# Tuning a nanobody against a family 2 glycosyltransferase

The starting design is a 120-residue nanobody that sits with its CDR3 loop along a strand of the target, a glycosyltransferase family 2 protein from the FCB group. All structures and outcomes here are model predictions, untested by experiment.

Target: MNMALIIPAYNALSTLPRLLQNAGQIFDKRHILVIDDGSTDDTAAAALDAGANLIRHPQNRGKGAALRTGFNWALEQDYEAIITMDADGQHDEREIPKFLEAGETQTGAIIIGSRMDRPAGMPWHRRFSNRLTSRILSWRTGQHIRDSQCGYRFIRTEVLRQISLDTTRFQTESELLIKASINGFRIKSVPIRTIYTAPHSSMRLGADTWRFVVLMIKSMAWKSKKAGGGNQ

Starting nanobody: QVQLQESGGGSVQAGGSLRLSCVASGSTSSINRMDWYRQAPGKQRELVAGITSSGSTNYGDFVKGRFTISRDNAKNTVYLQMDSLKPEDTAVYYCAAATPYRGPAEYYYWGHGTQVTVSS

Backbone model:
């Protein structure tokens, strides 16, 4: 299967070099893309040093916008599937083979890493927030989603061809799940380890919560393209 | 589809000068900007200088007027004139080219690098 590794990055100089070095031992660097989302540190230089493909945004546009840039690139390069990873050092690159195996043996068009099977080290408020949003998205999609906030995902590019993404921040990952489900794609999970360090987050708690609420409200009007309806 | 070839590296004494060249080939008409980066042993790669297709230049803070970037559009070549070289300028120097990608985003190509060594 022709696959790419897509890594949205913003001010990730402290974590990106090690991530790319380790991922490069598993994944051919010619198939790794870093999207530098307007970093103010030397994130872009670190991607070049590692030999990865690099696309830069001139300013920060949000994780969702960086993901959309990477999705477009993967489609233009005719990849059959992608793996997404966050650049914050919390994703263990040794879990990549689990996504590859699951992509070959499961019927899911999207496979999400699930931290909820081994949540040790995750702060309690993050566990609660994640369970709540995962239950809301499970209800909305009619599918069992264990860890909706995990950015470690396998995605068949077939999904990306059939949907249009409109959001630009963290809610884009939820938009993807809802629109994929509406278009009949199956969503599965695999358990993964997570590397927890001192807590920090690029997620703006108040603003991103509001964006999620707005997304959920807007999603009520979305219709399947399969039934002749347009996707929004 | 852009290929970059650096040249002009070598060894010089402190206070000396070198001129690096980067020749672009392939789909060169789409290049928005060409940059020089450097990587000293054990350090991260850092921006040295960049020049846009319109001629605008920028430099890393450590340059302090010692280096000058220039371009020859007819030859698809970018030069880095390095004067008043110091031992800390010892590094592999890499050329990079940025091409437009969907609106204001840029896709990057880079070369294999050329060694610069400045002895005290």
């Amino acid at each position: 299967m022709n696959m790419a590794l897509i890594i949205p990055a913003y001010n990730a100089l402290s974590t990106l070099p090690r991530l790319l070095q380790n991922a490069g031992q598993i994944f051919d660097k010619r198939h790794i893309l870093v999207i530098d989302d307007g970093s103010t540190d030397d994130t872009a230089a670190a991607a070049l040093d590692a030999g990865a493909n690099l696309i830069r945004h001139p300013q920060n546009r949000g994780k969702g916008a960086a993901l959309r840039t990477g999705f477009n690139w993967a489609l233009e390069q005719d990849y059959e599937a992608i793996i997404t990873m966050d650049a914050d050092g919390q994703h263990d690159e040794r879990e990549i083979p689990k996504f590859l195996e699951a992509g070959e043996t499961q019927t899911g068009a999207i496979i999400i890493g699930s931290r909820m099977d081994r949540p040790a080290g995750m702060p309690w408020h993050r566990r609660f927030s994640n369970r709540l949003t995962s239950r809301i998205l499970s209800w909305r999609t009619g599918q069992h989603i264990r860890d909706s906030q995990c950015g470690y995902r396998f995605i068949r590019t077939e999904v990306l061809r059939q949907i249009s993404l409109d959001t630009t921040r963290f809610q884009t990952e939820s938009e993807l799940l809802i629109k994929a489900s509406i278009n009949g794609f199956r969503i599965k999970s695999v358990p993964i380890r997570t590397i927890y360090t001192a807590p920090h987050s690029s997620m703006r708690l108040g603003a991103d919560t509001w964006r999620f609420v707005v997304l959920m409200i807007k999603s009520m009007a979305w219709k399947s393209k399969k039934a002749g309806g347009g996707n929004q | 589809q852009v290929q970059l070839q650096e040249s002009g590296g070598g060894s010089v004494q402190a206070g000396g000068s070198l001129r690096l060249s980067c020749v672009a080939s392939g789909s060169t008409s789409s290049i928005n900007r060409m940059d020089w980066y450097r990587q000293a042993p054990g350090k991260q790669r850092e921006l040295v200088a960049g020049i846009t297709s319109s001629g605008s230049t920028n430099y890393g803070d450590f340059v302090k007027g010692r280096f000058t970037i220039s371009r020859d559009n007819a030859k698809n070549t970018v030069y880095l004139q390095m004067d008043s070289l110091k031992p800390e300028d010892t590094a592999v120097y890499y050329c990079a080219a940025a091409t437009p990608y969907r609106g204001p985003a840029e896709y990057y190509y880079w070369g294999h690098g050329t060694q610069v060594t400045v002895s005290s």

Numbering is sequential along each chain, not by an antibody scheme. The binder's Glu106 and Tyr108 pair backbone to backbone with target Arg56 and Leu54. Its Tyr101 and Arg102 reach the target helix bearing Glu76, while its framework rests around target Leu48 and Asp49. Every mutation is made in the binder, on the best design so far.

## Variant 1

Problem: What does tyrosine 107 to lysine do to predicted affinity?

Solution: It lowers it. In CDR3, Tyr107 lies against target Asn53 and Ile55 and hydrogen bonds to Asn53. Lysine keeps only the Ile55 contact, and its charge probably suits that greasy neighbour poorly.

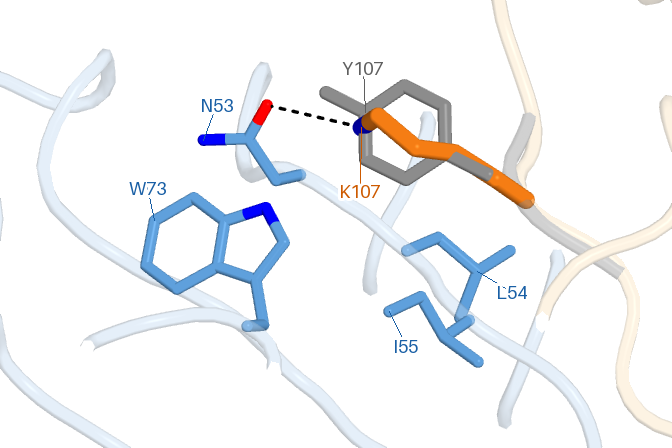
Tyrosine 107 to lysine near target Asn53 and Ile55, with the old side chain gray, the new one orange and target residues blue. Only one of the repeated predictions is pictured each time, with dashes for its possible hydrogen bonds; the description keeps to bonds found in a majority of the models.

## Variant 2

Problem: Does asparagine 32 to aspartate improve predicted recognition of the target?

Solution: No, recognition worsens sharply, and the binder cannot be placed reliably. Asn32, in CDR1, has no lasting target contact, so the contacts leave this unexplained.

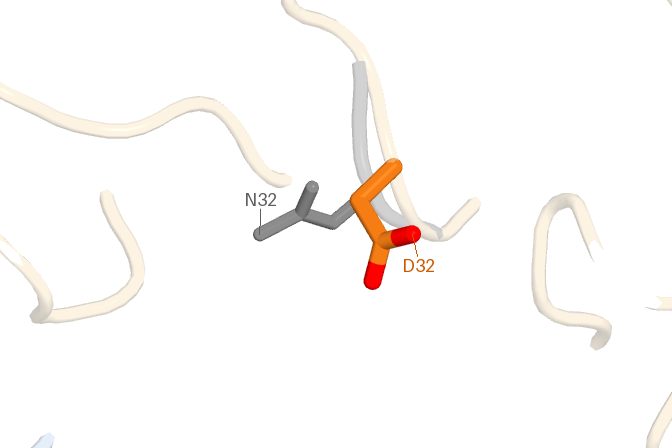
Asparagine 32 to aspartate, overlaid on the earlier pose, with no target residue nearby.

## Variant 3

Problem: Does proline 104 to aspartate strengthen the binder's modelled hold?

Solution: No, it stays roughly where it was. Aspartate keeps this CDR3 position against target Pro58 and adds a salt bridge to target Arg61. Binder Tyr37 loses touch with target Leu48, which may offset any gain. The mutation is not kept.

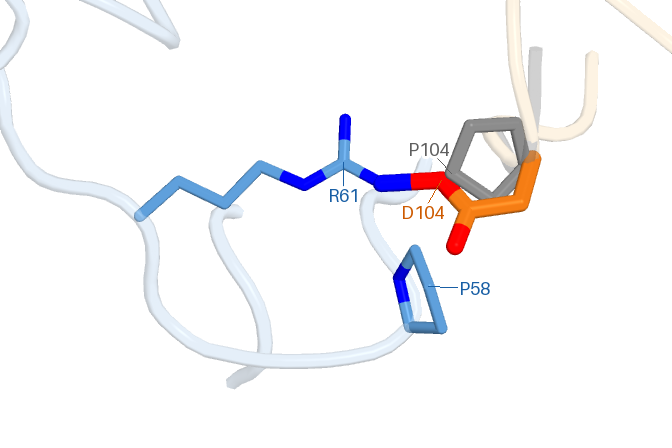
Proline 104 to aspartate beside target Pro58 and Arg61.

## Variant 4

Problem: Tyrosine 101 to phenylalanine with alanine 105 to serine would impair predicted recognition. True?

Solution: True. Phenylalanine preserves the ring's packing but, lacking a hydroxyl, loses hydrogen bonds to target Glu76 and the Trp73 backbone. Ser105, like alanine, only grazes the target. The lost bonds are the likelier cause, though neither mutation is tried alone.

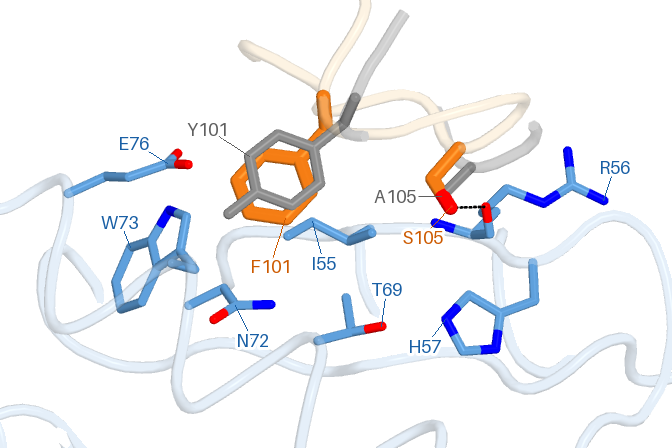
Tyrosine 101 to phenylalanine and alanine 105 to serine near target Ile55, Trp73 and Glu76.

## Variant 5

Problem: With threonine 57 to lysine and tyrosine 107 to isoleucine, how does modelled binding compare with the best design so far?

Solution: It is tighter, and both mutations carry forward. Position 57, in CDR2, stays off the target. Ile107 gives up target Asn53 but keeps Ile55, a natural hydrophobic partner.

The framework also resettles: binder Gln44 meets target Asp49, and binder Arg45 gains a backbone bond to it and packing on Gly51. Binder Gln39 loses its bond to Asp49, and Tyr101 its packing on target Trp73. Neither mutation can take sole credit.

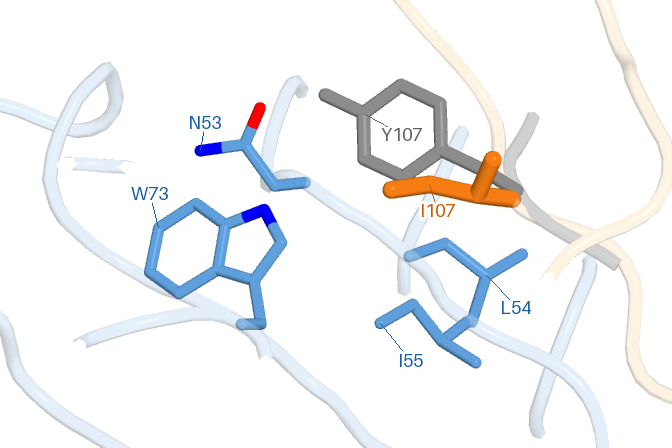
Tyrosine 107 to isoleucine beside target Asn53, Ile55 and Trp73.

## Variant 6

Problem: Is tyrosine 108 to phenylalanine expected to enhance or reduce affinity?

Solution: It is expected to enhance it, and is kept. Both rings lie against target Leu48, Leu54 and Arg56, with the same backbone bond to Leu54. The contacts show no difference, but shedding an unpartnered hydroxyl plausibly suits this leucine-rich patch.

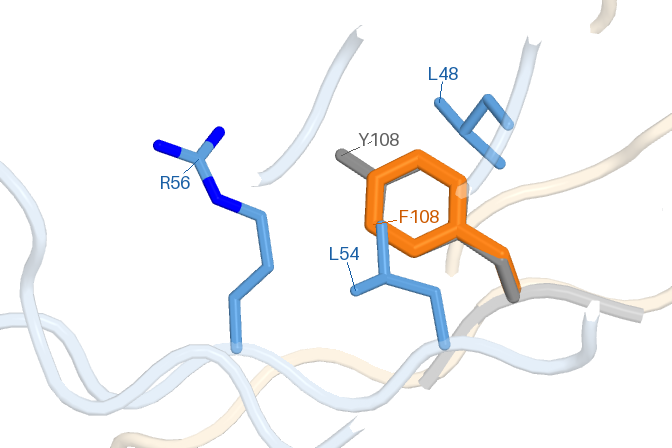
Tyrosine 108 to phenylalanine among target Leu48, Leu54 and Arg56.

## Variant 7

Problem: What does serine 53 to isoleucine do to computed affinity?

Solution: Nothing meaningful. Neither side chain at this CDR2 position settles against the target, so serine stays.

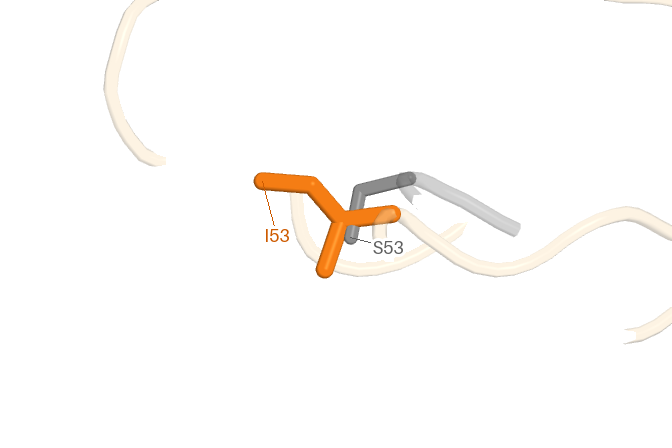
Serine 53 to isoleucine, with no target residue close enough to draw.

## Variant 8

Problem: Does isoleucine 107 to leucine improve predicted recognition?

Solution: No, it worsens. Leucine still meets target Ile55, but binder Tyr37 slips off target Leu48. Shape seems to matter: isoleucine branches next to the backbone and favors an extended strand, which may steady CDR3.

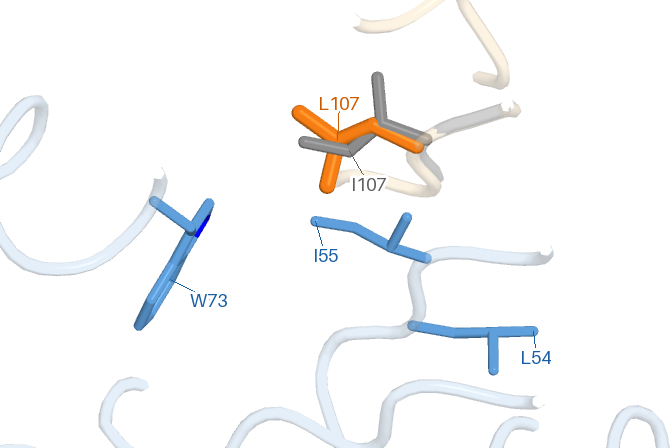
Isoleucine 107 to leucine near target Leu54, Ile55 and Trp73.

## Variant 9

Problem: Does glycine 103 to aspartate with proline 104 to glutamate strengthen the modelled hold?

Solution: Yes, and both carry forward. Position 103, previously free of the target, now hydrogen bonds through its backbone to target Arg61. Glu104 trades packing on target Pro58 for a salt bridge to that same arginine. Since Asp104 bridged it earlier without benefit, glutamate's reach or the added backbone bond may make the difference.

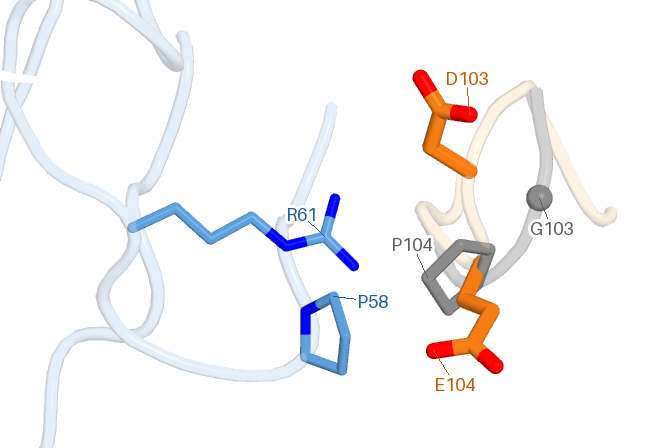
Glycine 103 to aspartate and proline 104 to glutamate beside target Pro58 and Arg61.

## Variant 10

Problem: Arginine 102 to serine with aspartate 103 to tyrosine would impair predicted recognition. True?

Solution: True. Short, neutral serine loses the salt bridge to target Glu76 and only brushes Asn72, although binder Tyr101 gains a hydrogen bond there. Tyr103 retains the backbone bond to target Arg61. The missing bridge is a likely cost, but removing the charge at 103 could also contribute.

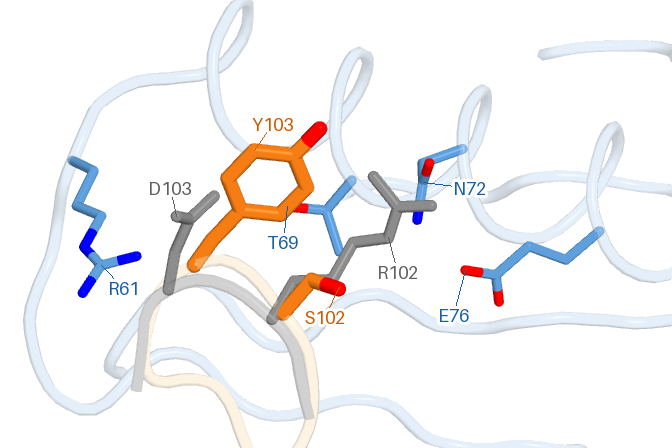
Arginine 102 to serine and aspartate 103 to tyrosine near target Arg61, Asn72 and Glu76.

## Variant 11

Problem: With alanine 105 to glutamine and glutamate 106 to aspartate, how does modelled binding compare with the best design so far?

Solution: It is weaker. Where alanine hardly reaches, Gln105 presses on target Ile55 and His57 and hydrogen bonds to His57 and Thr69. Asp106 keeps its backbone bond to target Arg56 and adds a salt bridge. However, binder Glu104 loses target Arg61, and binder Arg102 leaves target Asn72. The new contacts apparently displace more useful ones.

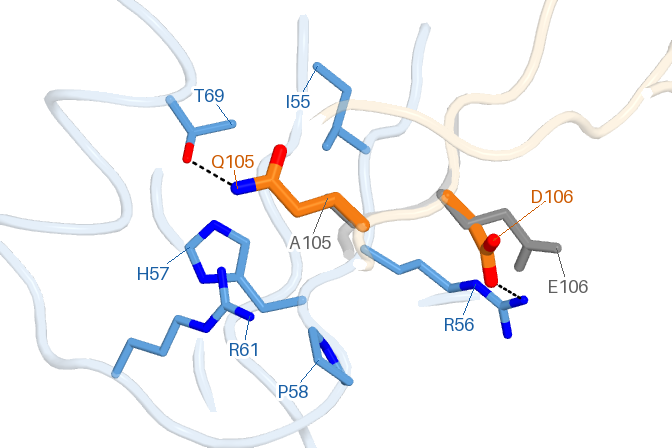
Alanine 105 to glutamine and glutamate 106 to aspartate near target Arg56, His57 and Thr69.

## Variant 12

Problem: Is tyrosine 101 to glutamine with phenylalanine 108 to leucine expected to enhance or reduce affinity?

Solution: It is expected to reduce it greatly, with no dependable pose. Two rings disappear together, one spanning target Ile55 and Glu76, the other covering Leu48, Leu54 and Arg56. The smaller replacements probably cannot fill those spaces.

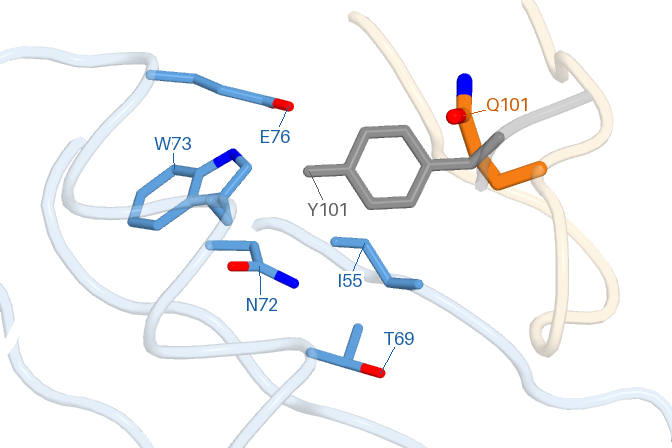
Tyrosine 101 to glutamine, overlaid on the earlier pose near target Ile55 and Glu76.

## Variant 13

Problem: What does isoleucine 107 to methionine do to predicted affinity?

Solution: It lowers it. Methionine keeps target Ile55 and also reaches Trp73, but its flexible, unbranched chain may brace the loop less well.

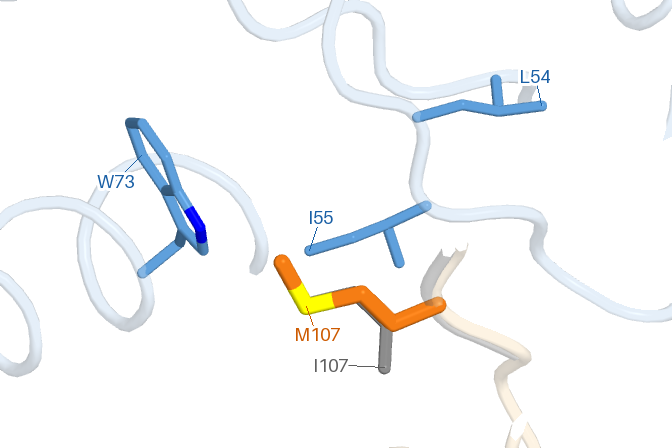
Isoleucine 107 to methionine beside target Ile55 and Trp73.

## Variant 14

Problem: Does tyrosine 101 to proline with alanine 105 to glutamine improve predicted recognition?

Solution: No, it worsens severely, leaving the placement uncertain. Proline lacks the ring and hydroxyl that engage target Ile55 and Glu76, and may distort CDR3. Gln105 allowed a pose in variant 11, so proline is the stronger suspect.

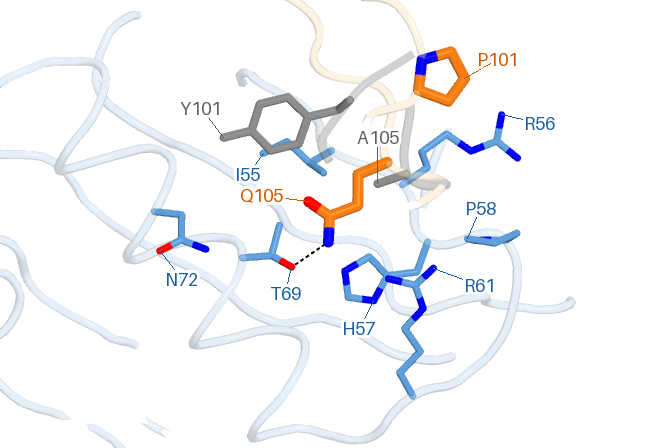
Tyrosine 101 to proline and alanine 105 to glutamine near target Ile55, His57 and Thr69.

## Variant 15

Problem: Does tyrosine 101 to leucine with isoleucine 107 to tryptophan strengthen the modelled hold?

Solution: No, it becomes far weaker, and no convincing pose emerges. Both original residues rest on target Ile55. Leucine cannot hydrogen bond to target Glu76, and bulky tryptophan may crowd the site; their effects cannot be separated.

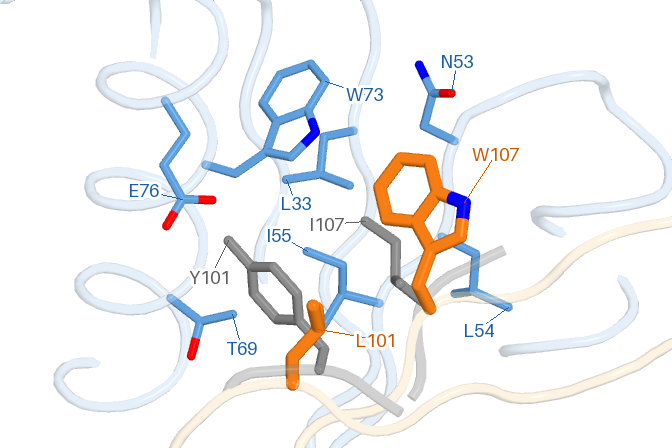
Tyrosine 101 to leucine and isoleucine 107 to tryptophan near target Ile55, Trp73 and Glu76.

## Variant 16

Problem: Isoleucine 107 to lysine would impair predicted recognition. True?

Solution: True, and by a wide margin. Lysine still touches target Ile55, so the contacts alone do not explain the drop. As in variant 1, a flexible, charged chain seems ill suited here.

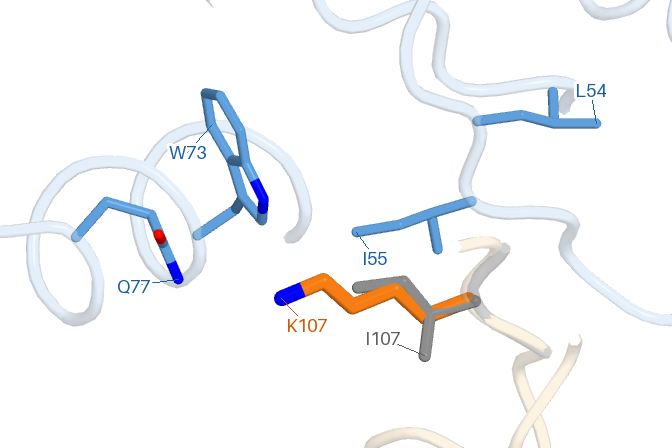
Isoleucine 107 to lysine near target Ile55, Trp73 and Gln77.

## The resulting design

Variant 9 is the overall best, predicted to bind far better than the start and with a confidently modelled interface. It carries Lys57, Asp103, Glu104, Ile107 and Phe108.

Final nanobody: QVQLQESGGGSVQAGGSLRLSCVASGSTSSINRMDWYRQAPGKQRELVAGITSSGSKNYGDFVKGRFTISRDNAKNTVYLQMDSLKPEDTAVYYCAAATPYRDEAEIFYWGHGTQVTVSS

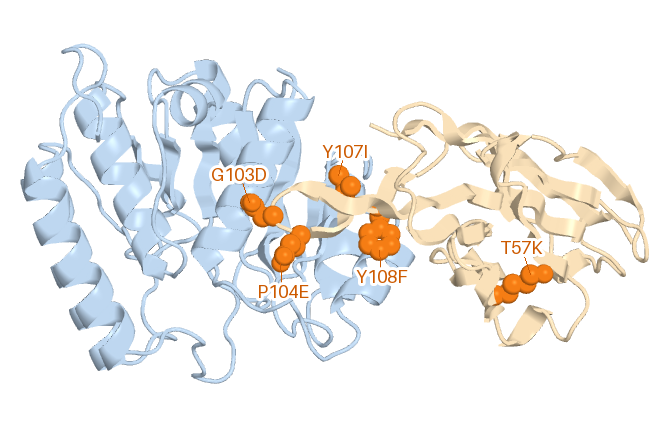
The final complex, with the target pale blue, the binder pale orange and side chains differing from the start as orange spheres.

## What this target wants

The predictions favor a CDR3 whose backbone at 106 and 108 pairs with target Arg56 and Leu54. Compact, branched isoleucine at 107 suits target Ile55, and phenylalanine at 108 suits Leu48 and Leu54. Framework Tyr37, Gln44, Arg45 and Trp110 cover the target from Leu48 to Ala52.

On the polar side, they favor binder Tyr101 and Arg102 facing target Glu76, and Asp103 with Glu104 facing target Arg61, though this support comes from paired mutations.

They argue against replacing Tyr101, putting lysine, leucine or methionine at 107, or placing aspartate at 32. Extra contacts around 105 and 106 are also best avoided when they cost established ones.